# Fitting a nanobody to the strands and loops of ApaG

An arginine extends from a β-strand of ApaG, the Co2+/Mg2+ efflux protein from Saccharibacter, placing a positive charge among glutamates, exposed backbone and small hydrophobic patches. This was the surface facing a 114-residue nanobody.

The target sequence: MKAPPCYTATTHDVVVSVRTFWLEEHSTPEESQYAWLYHVVIDNGSSENLQLLSRSWTTLDANGQREDTQGLGVVGEQPFIAAKGQYQYTSGAELKTPTGFMKGLFHMIAPDSRQHFDITIPTVSLDSPHHGGLIH

The starting nanobody: QVQLVETGGGLVQPGGSLRLSCTASGKSIGMNEITWYRQAPGKQRELVAVIGAYDGRTNYTDSVRGRFTISRDNTKNMVYLQMNSLKPEDTAVYYCNVNGHKSWGQGTQVTVSS

The predicted pose of the binder on its target:
């Protein structure tokens, strides 16, 4: 079994790491439905406490179809991430093709300084064993 | 392309119950975060309840906690909002949303009137 892919980006001493997991059981290739689990780790390497306010995502499927989304926090929570602290969560991704990409931003605030930051979420490749909508 | 349809609204007396339903064509509700919002006239749209992708964690705004329950049925690809002990302050158009997508359905009107 291969180790799950891990993607990393750093912004202002904040490191975002994303691991992806193909979910065969939650996918229906016959209906053009492909699903992944992704696990996010946010390491706040800065000296400031941060609060995650919102997140935005862009997905691009293998047919070139783009989808943009924006959500409040994580499942309605706007967690605080202490200076030198960590926050992690798991969520799902779905595409109509067996491969594609996902990227995004976390919008954060440092409450003590009232500074706003856009923290880069790394570009993530979503891959499956059902590559390219096989031609038979 | 996501198409959202909310149903189940209506007129109800204070203390009554309603169950709202949301269908989302083109998306699997089990792999997407689903949020119920509501909007009263002249007010901003506010979060009511959310159910997380995959693990199904839930969260609620404080004013509905203990009275409203969000749930889903993955086999029917439906999300529900069970609303109990309704108050006049719950009067609003209720919307469901998938992953914070920009597209919105028509919503369903809930009116709580004595």

Numbering runs sequentially along each chain, without an antibody scheme. Every structure and binding outcome here was computed, and none was measured. Each trial changed the parent sequence, meaning the best design up to that point.

## CDR1 and CDR2 against the target's sheet

The first trial made the changes E33A and N99D, and the complex was predicted to be far less stable. The binder's E33 had formed a salt bridge with target R55 and a hydrogen bond to the backbone of V75, while its N99 lay against target T69. Alanine can make neither polar interaction, and the variant had no reliable pose.

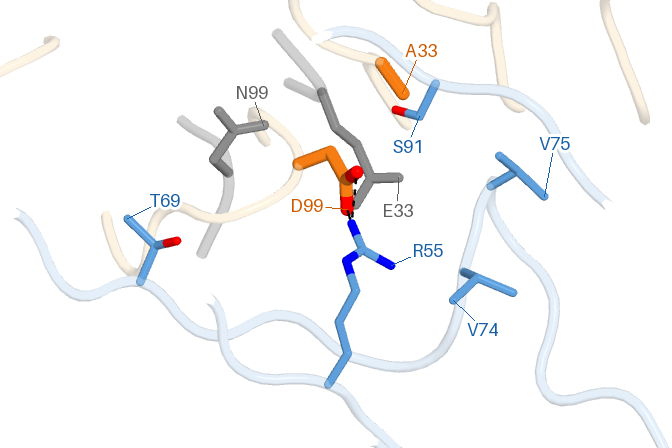
E33A and N99D near target R55, T69 and V75, with old side chains gray, new ones orange and target residues blue. Dashes in these pictures mark polar contacts in a single prediction; only those that persist from model to model count as bonds in the text.

With N32H and Y54N, predicted affinity fell sharply. The binder's N32 had hydrogen-bonded to target E94, and Y54 had rested on target L23, H26 and L37. No convincing complex emerged. Asparagine probably covered that patch poorly, though the histidine may also have hurt.

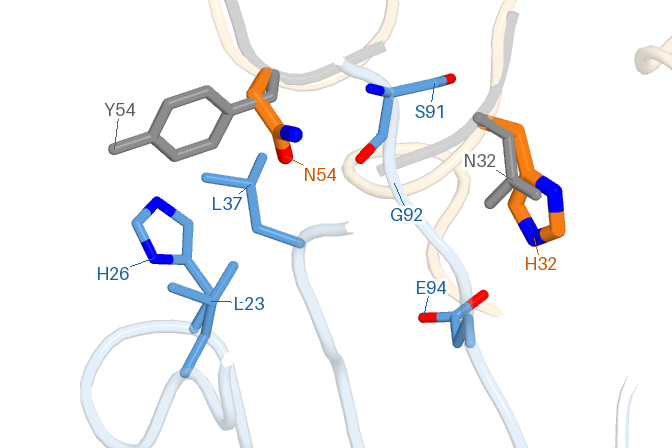
N32H and Y54N, laid onto the parent's pose, near target L23, H26, L37 and E94.

Carrying V50L and A53V, the binder was modelled to grip much worse. The new V53 pressed on target S91 and G92, which alanine had only grazed. But L50 did not keep valine's contact with target V75, and the binder also lost N59's bond to that residue's backbone and N99's packing on T69. Added bulk at either position may have unseated its neighbours.

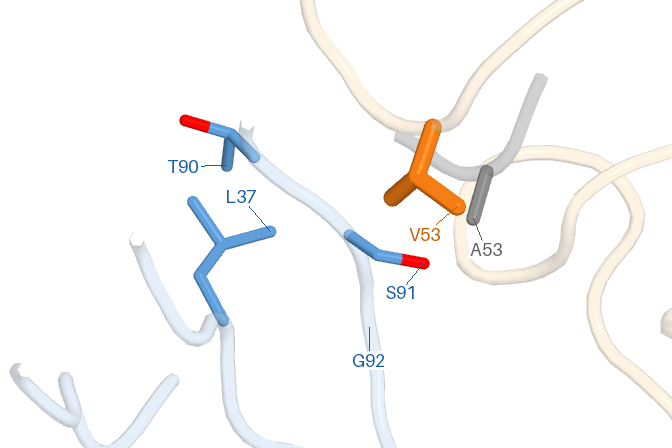
A53V beside target S91 and G92.

For the M31S and V50W variant, predicted binding strength grew. The binder's M31 had lain against target L23, H26, A35 and G92; serine instead hydrogen-bonded to E94. Tryptophan spread from target V75 onto G76, a glycine that leaves room for a broad ring.

The pose shifted. Binder S28 and N32 lost their bonds to E94, and E33 its bond to V75, but the framework joined in: Y37 packed against target L72 and bonded to its backbone, and L47 met E77. Neither change could be credited alone, and both entered the parent sequence.

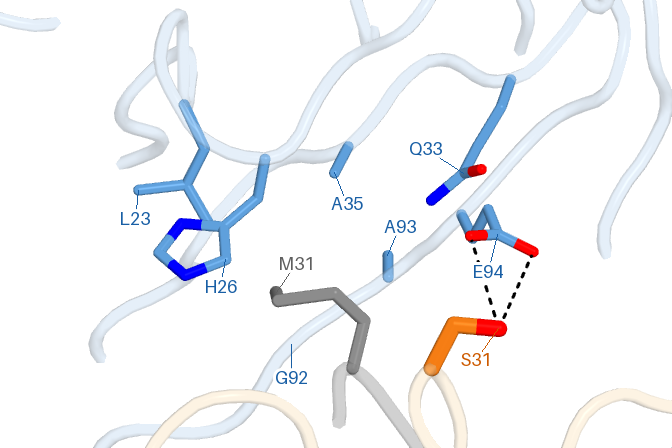
M31S among target L23, H26, A35 and E94.

Introducing S31E and Y54R was predicted to lower binding greatly, and left no dependable pose. Glutamate put a negative charge where serine had bonded to target E94, inviting repulsion. Arginine put a flexible, charged chain where tyrosine had covered target L23, H26 and A35. Either could have been responsible.

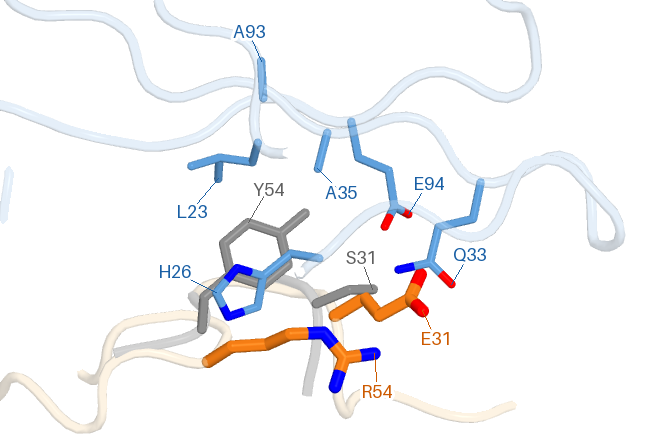
S31E and Y54R, overlaid on the parent's pose, near target L23, H26, A35 and E94.

## CDR3 at the strand edge

The R57T and G100N variant, set against the parent sequence, was a far weaker binder in the prediction. N100 kept glycine's backbone-to-backbone hydrogen bond with target Q70 and added contact with G71. In CDR2, however, threonine made no lasting contact where R57 had bonded to the backbone of target T90, plausibly because it lacked the reach.

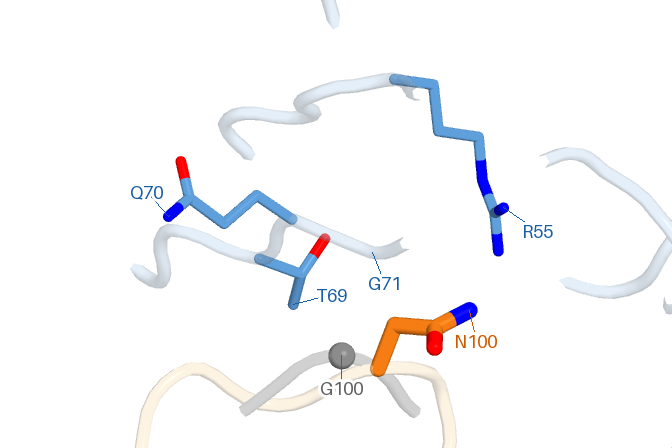
G100N next to target Q70 and G71.

With N99T and G100L, the modelled complex was much less stable. Position 99 merely traded a glancing touch on target T69 for one on R55. Leucine packed against target R55, W57 and Q70, and binder E33 gained a bond to the backbone of G92. Yet the backbone pairing with Q70 disappeared, as did binder Y37's bond to L72, suggesting that the new packing was poor compensation.

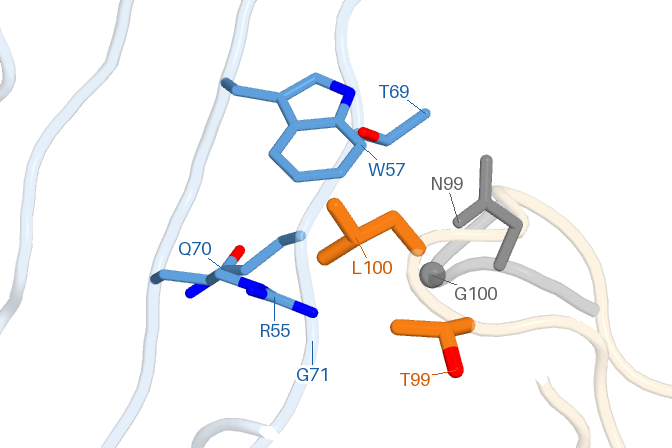
N99T and G100L near target R55, W57, T69 and Q70.

## The CDR2 side chains and their neighbours

When the binder carried W50F and Y54H, its expected affinity dropped steeply, and it could not be placed with confidence. Both positions stayed aromatic, but phenylalanine offered less surface than tryptophan had laid over target V75 and G76, and histidine was smaller and more polar than the tyrosine on L23, H26 and A35. Aromaticity alone seemed insufficient.

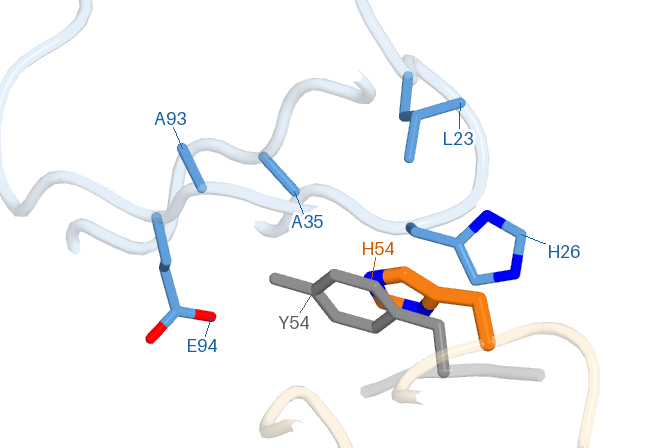
Y54H beside target L23, H26 and A35.

With R57Q and N99Q, the predicted grip was far worse. Q99 reached the backbone of target G92, whereas asparagine had only brushed T69. Against that gain, Q57 failed to maintain arginine's bond to target T90, and binder Y37 again lost its bond to L72.

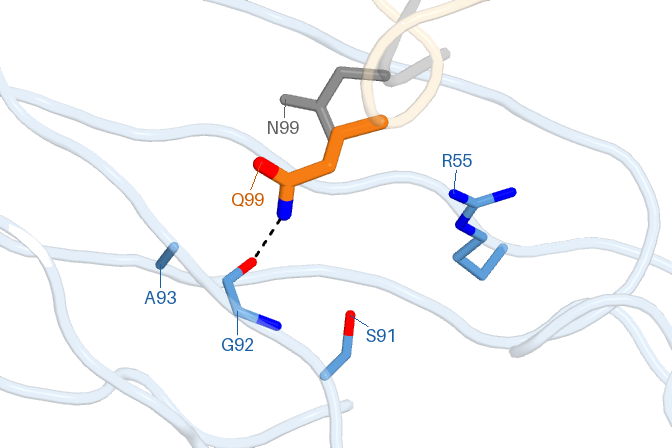
N99Q near target R55 and G92.

For Y54W with R57L, computed binding strength shrank considerably. Tryptophan preserved tyrosine's contacts with target L23, H26 and A35 and extended to G92. Leucine, whose side chain cannot hydrogen-bond, lost hold of target T90. That loss was the more visible explanation, although the larger ring was never tested alone.

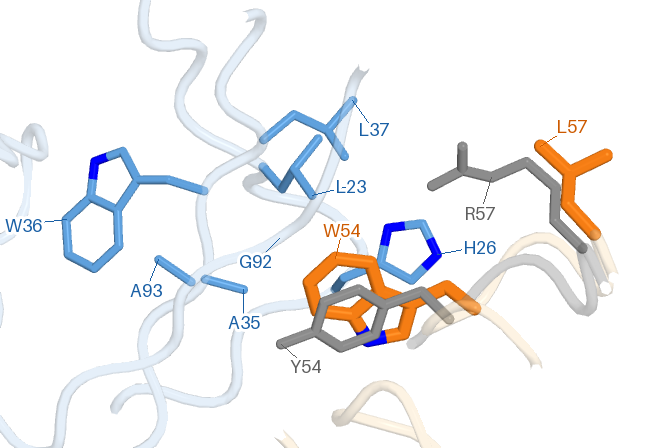
Y54W and R57L, with target L23, H26, A35 and G92.

## Around the target's R55 and the neighbouring backbone

Introducing K27L and E33K lowered predicted binding by a wide margin, with no trustworthy pose. The binder's K27 had only skimmed target E67 in this parent, but E33 had been paired with R55. Lysine at position 33 would set like charges face to face, making it the likelier culprit.

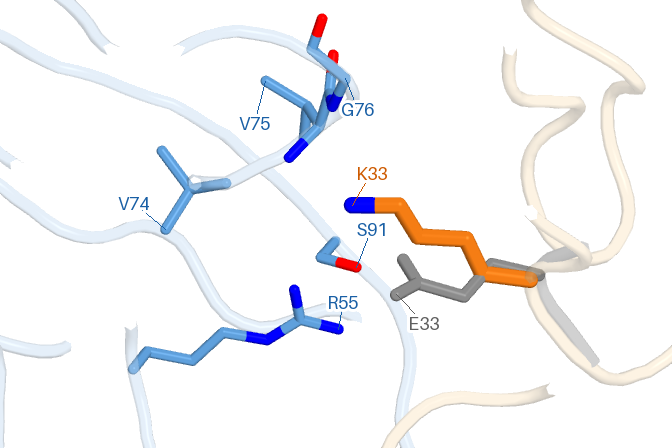
E33K, laid onto the parent's pose, near target R55 and V75.

The R57Y and N59T variant was computed to be a much weaker binder than its parent. R57 had bonded to the backbone of target T90, while N59 had bonded to that of V75 and rested on G76. No clear binding mode remained. Both replacements can donate hydrogen bonds, so their geometry was probably unsuitable.

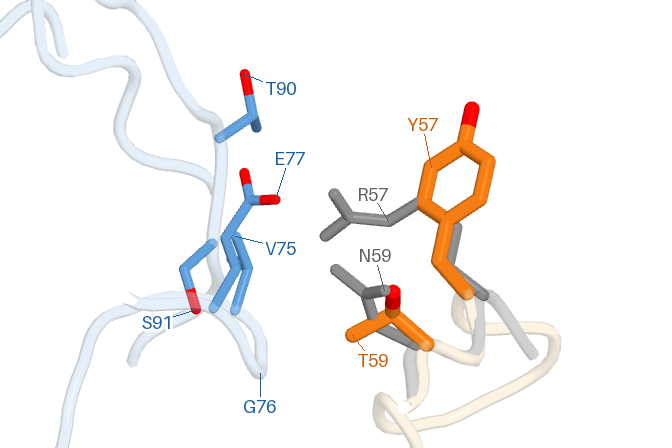
R57Y and N59T, overlaid on the parent's pose, near target V75, G76 and T90.

Once the binder acquired E33D and R57V, predicted stability fell far below the parent's, and the pose became uncertain. Aspartate kept the charge that had paired with target R55, but on a shorter arm. Since valine also removed the side chain that bonded to target T90, the cost of that shortening was unresolved.

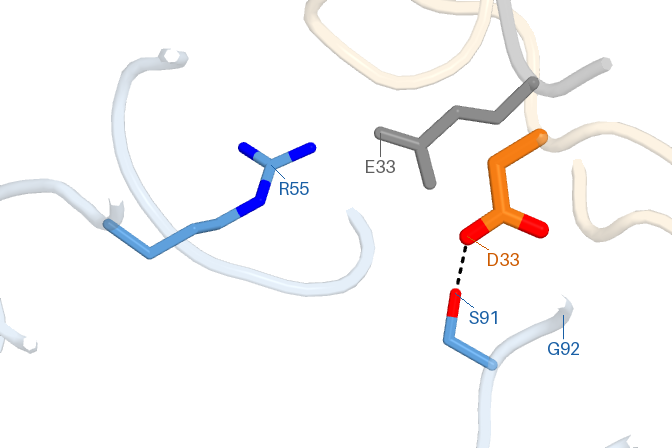
E33D near target R55, S91 and G92.

## The L23 patch and the strand around Q70

With Y54F and H101V, predicted affinity rose. Phenylalanine covered target L23, H26 and A35 just as tyrosine had, so the hydroxyl appeared dispensable. V101, like histidine before it, made only slight contact with target E67 and T69, while the binder's neighbouring K102 gained packing on Q70. Valine's preference for extended backbone may have helped, but the contacts did not reveal which change mattered. Both were carried into the parent sequence.

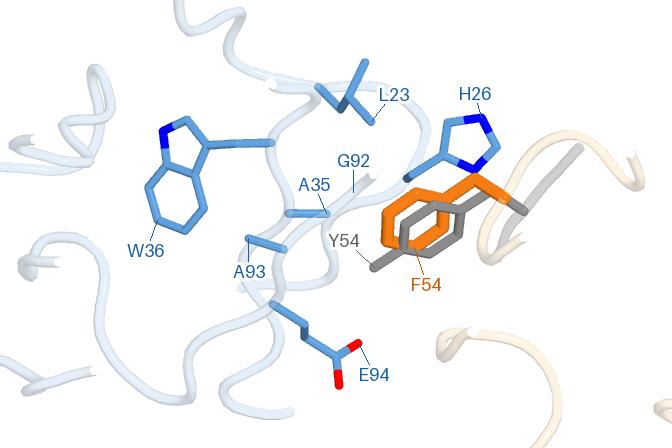
Y54F against target L23, H26 and A35.

Carrying W50V and K102D, the binder was expected to grip far worse. Valine kept target V75 but gave up G76. Where lysine had lain along target D68 and Q70, aspartate scarcely reached D68, a like charge.

The pose moved and regained some starting features: binder S28 bonded to target E94 and E33 to V75. F54 also met target W36, but S31 lost E94 and Y37 left L72. This partial reversal suggested that W50 supported the framework contact, though K102D clouded the comparison.

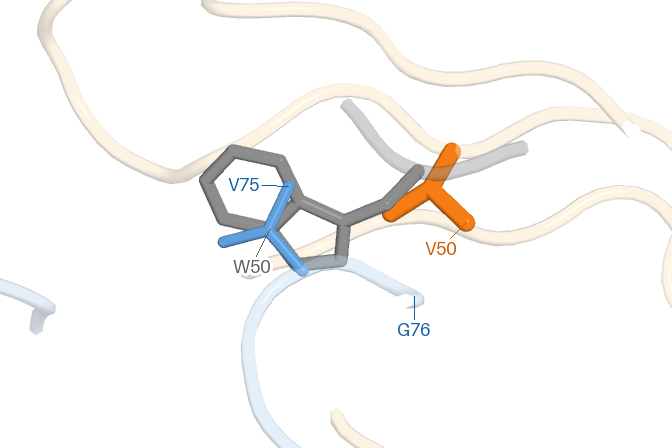
W50V beside target V75 and G76.

For E33M and K102R, modelled binding strength dropped heavily, and no credible pose was found. Arginine retained the charge of the lysine beside target D68 and Q70. Methionine approximated glutamate's length but could not form its salt bridge with target R55, which seemed the greater loss.

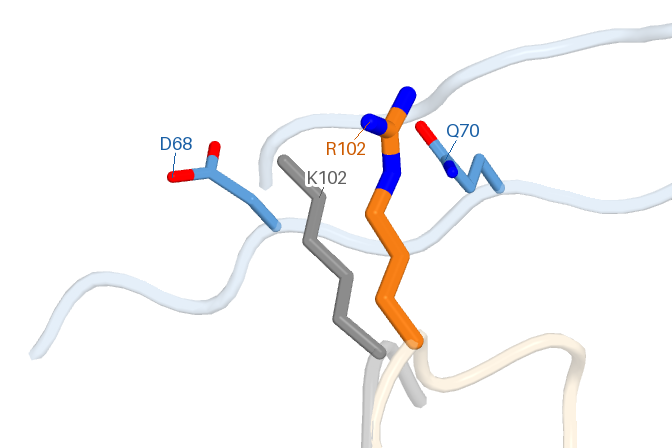
K102R, laid onto the parent's pose, near target D68 and Q70.

Introducing E33W and N99A was predicted to weaken binding severely, again without a settled pose. The binder's N99 had been only loosely in touch with target T69, whereas tryptophan replaced the charged partner of R55 with a bulky, neutral ring. Losing the salt bridge was once more a plausible cause.

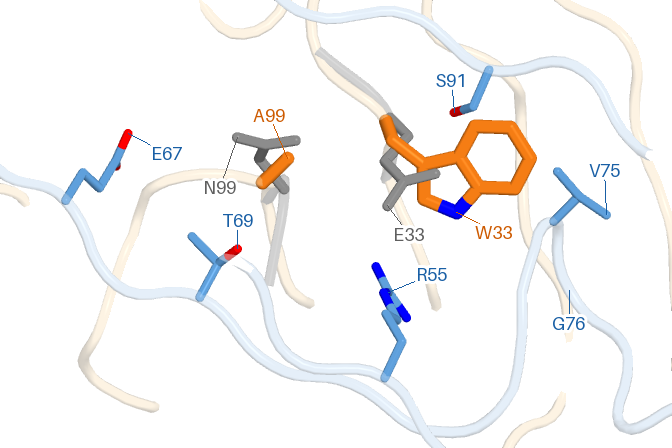
E33W and N99A, overlaid on the parent's pose, near target R55 and T69.

Set against the parent sequence, the K27S and F54T variant was a far weaker predicted binder, with no well-defined complex. In this parent, K27 had formed a salt bridge with target E67, which serine could not reproduce. Threonine also offered much less surface than phenylalanine to target L23, H26 and A35.

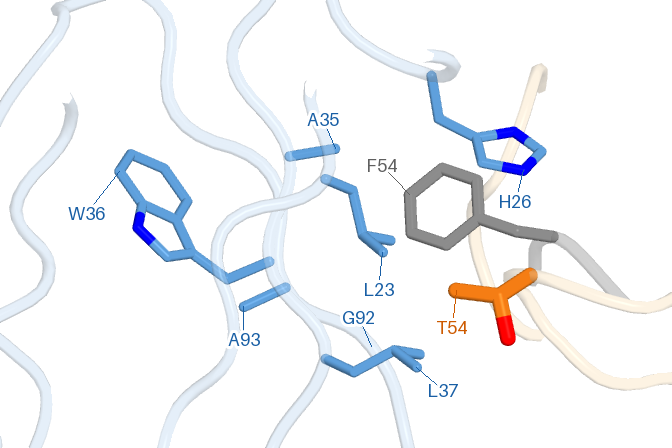
F54T, laid onto the parent's pose, near target L23, H26 and A35.

## What ApaG asks of a binder

The best design combined M31S, V50W, Y54F and H101V. It was predicted to bind better than the starting nanobody, with a confidently modelled interface.

Its sequence: QVQLVETGGGLVQPGGSLRLSCTASGKSIGSNEITWYRQAPGKQRELVAWIGAFDGRTNYTDSVRGRFTISRDNTKNMVYLQMNSLKPEDTAVYYCNVNGVKSWGQGTQVTVSS

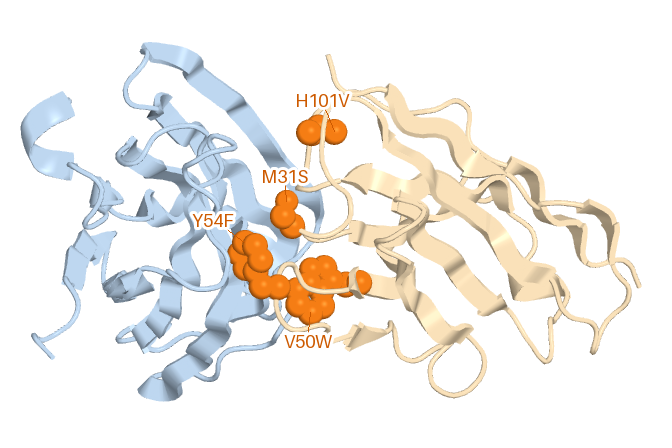
The final complex, with the target pale blue, the binder pale orange and side chains that differ from the start as orange spheres.

Because changes came in pairs, the preferences at individual positions remain inferences. The predictions favored glutamate at binder position 33, facing target R55; every variant that replaced it lacked a reliable pose. They also favored arginine at 57 and asparagine at 59, donating hydrogen bonds to the backbone of target T90 and V75.

For packing, they favored tryptophan at binder position 50 over target V75 and G76, phenylalanine at 54 on L23, H26 and A35, and framework Y37 and L47 against L72. Around the rim, the preferred design had serine at 31 for target E94 and lysines at 27 and 102 for E67 and for D68 and Q70. Its CDR3 kept N99, used G100 to pair with the backbone of Q70, and had a lightly engaged valine at 101.

The predictions argued against placing like charges opposite the target's R55, E94 or D68, against small or strongly polar residues at binder position 54, and against gaining local contacts at the expense of established hydrogen bonds to the target's backbone.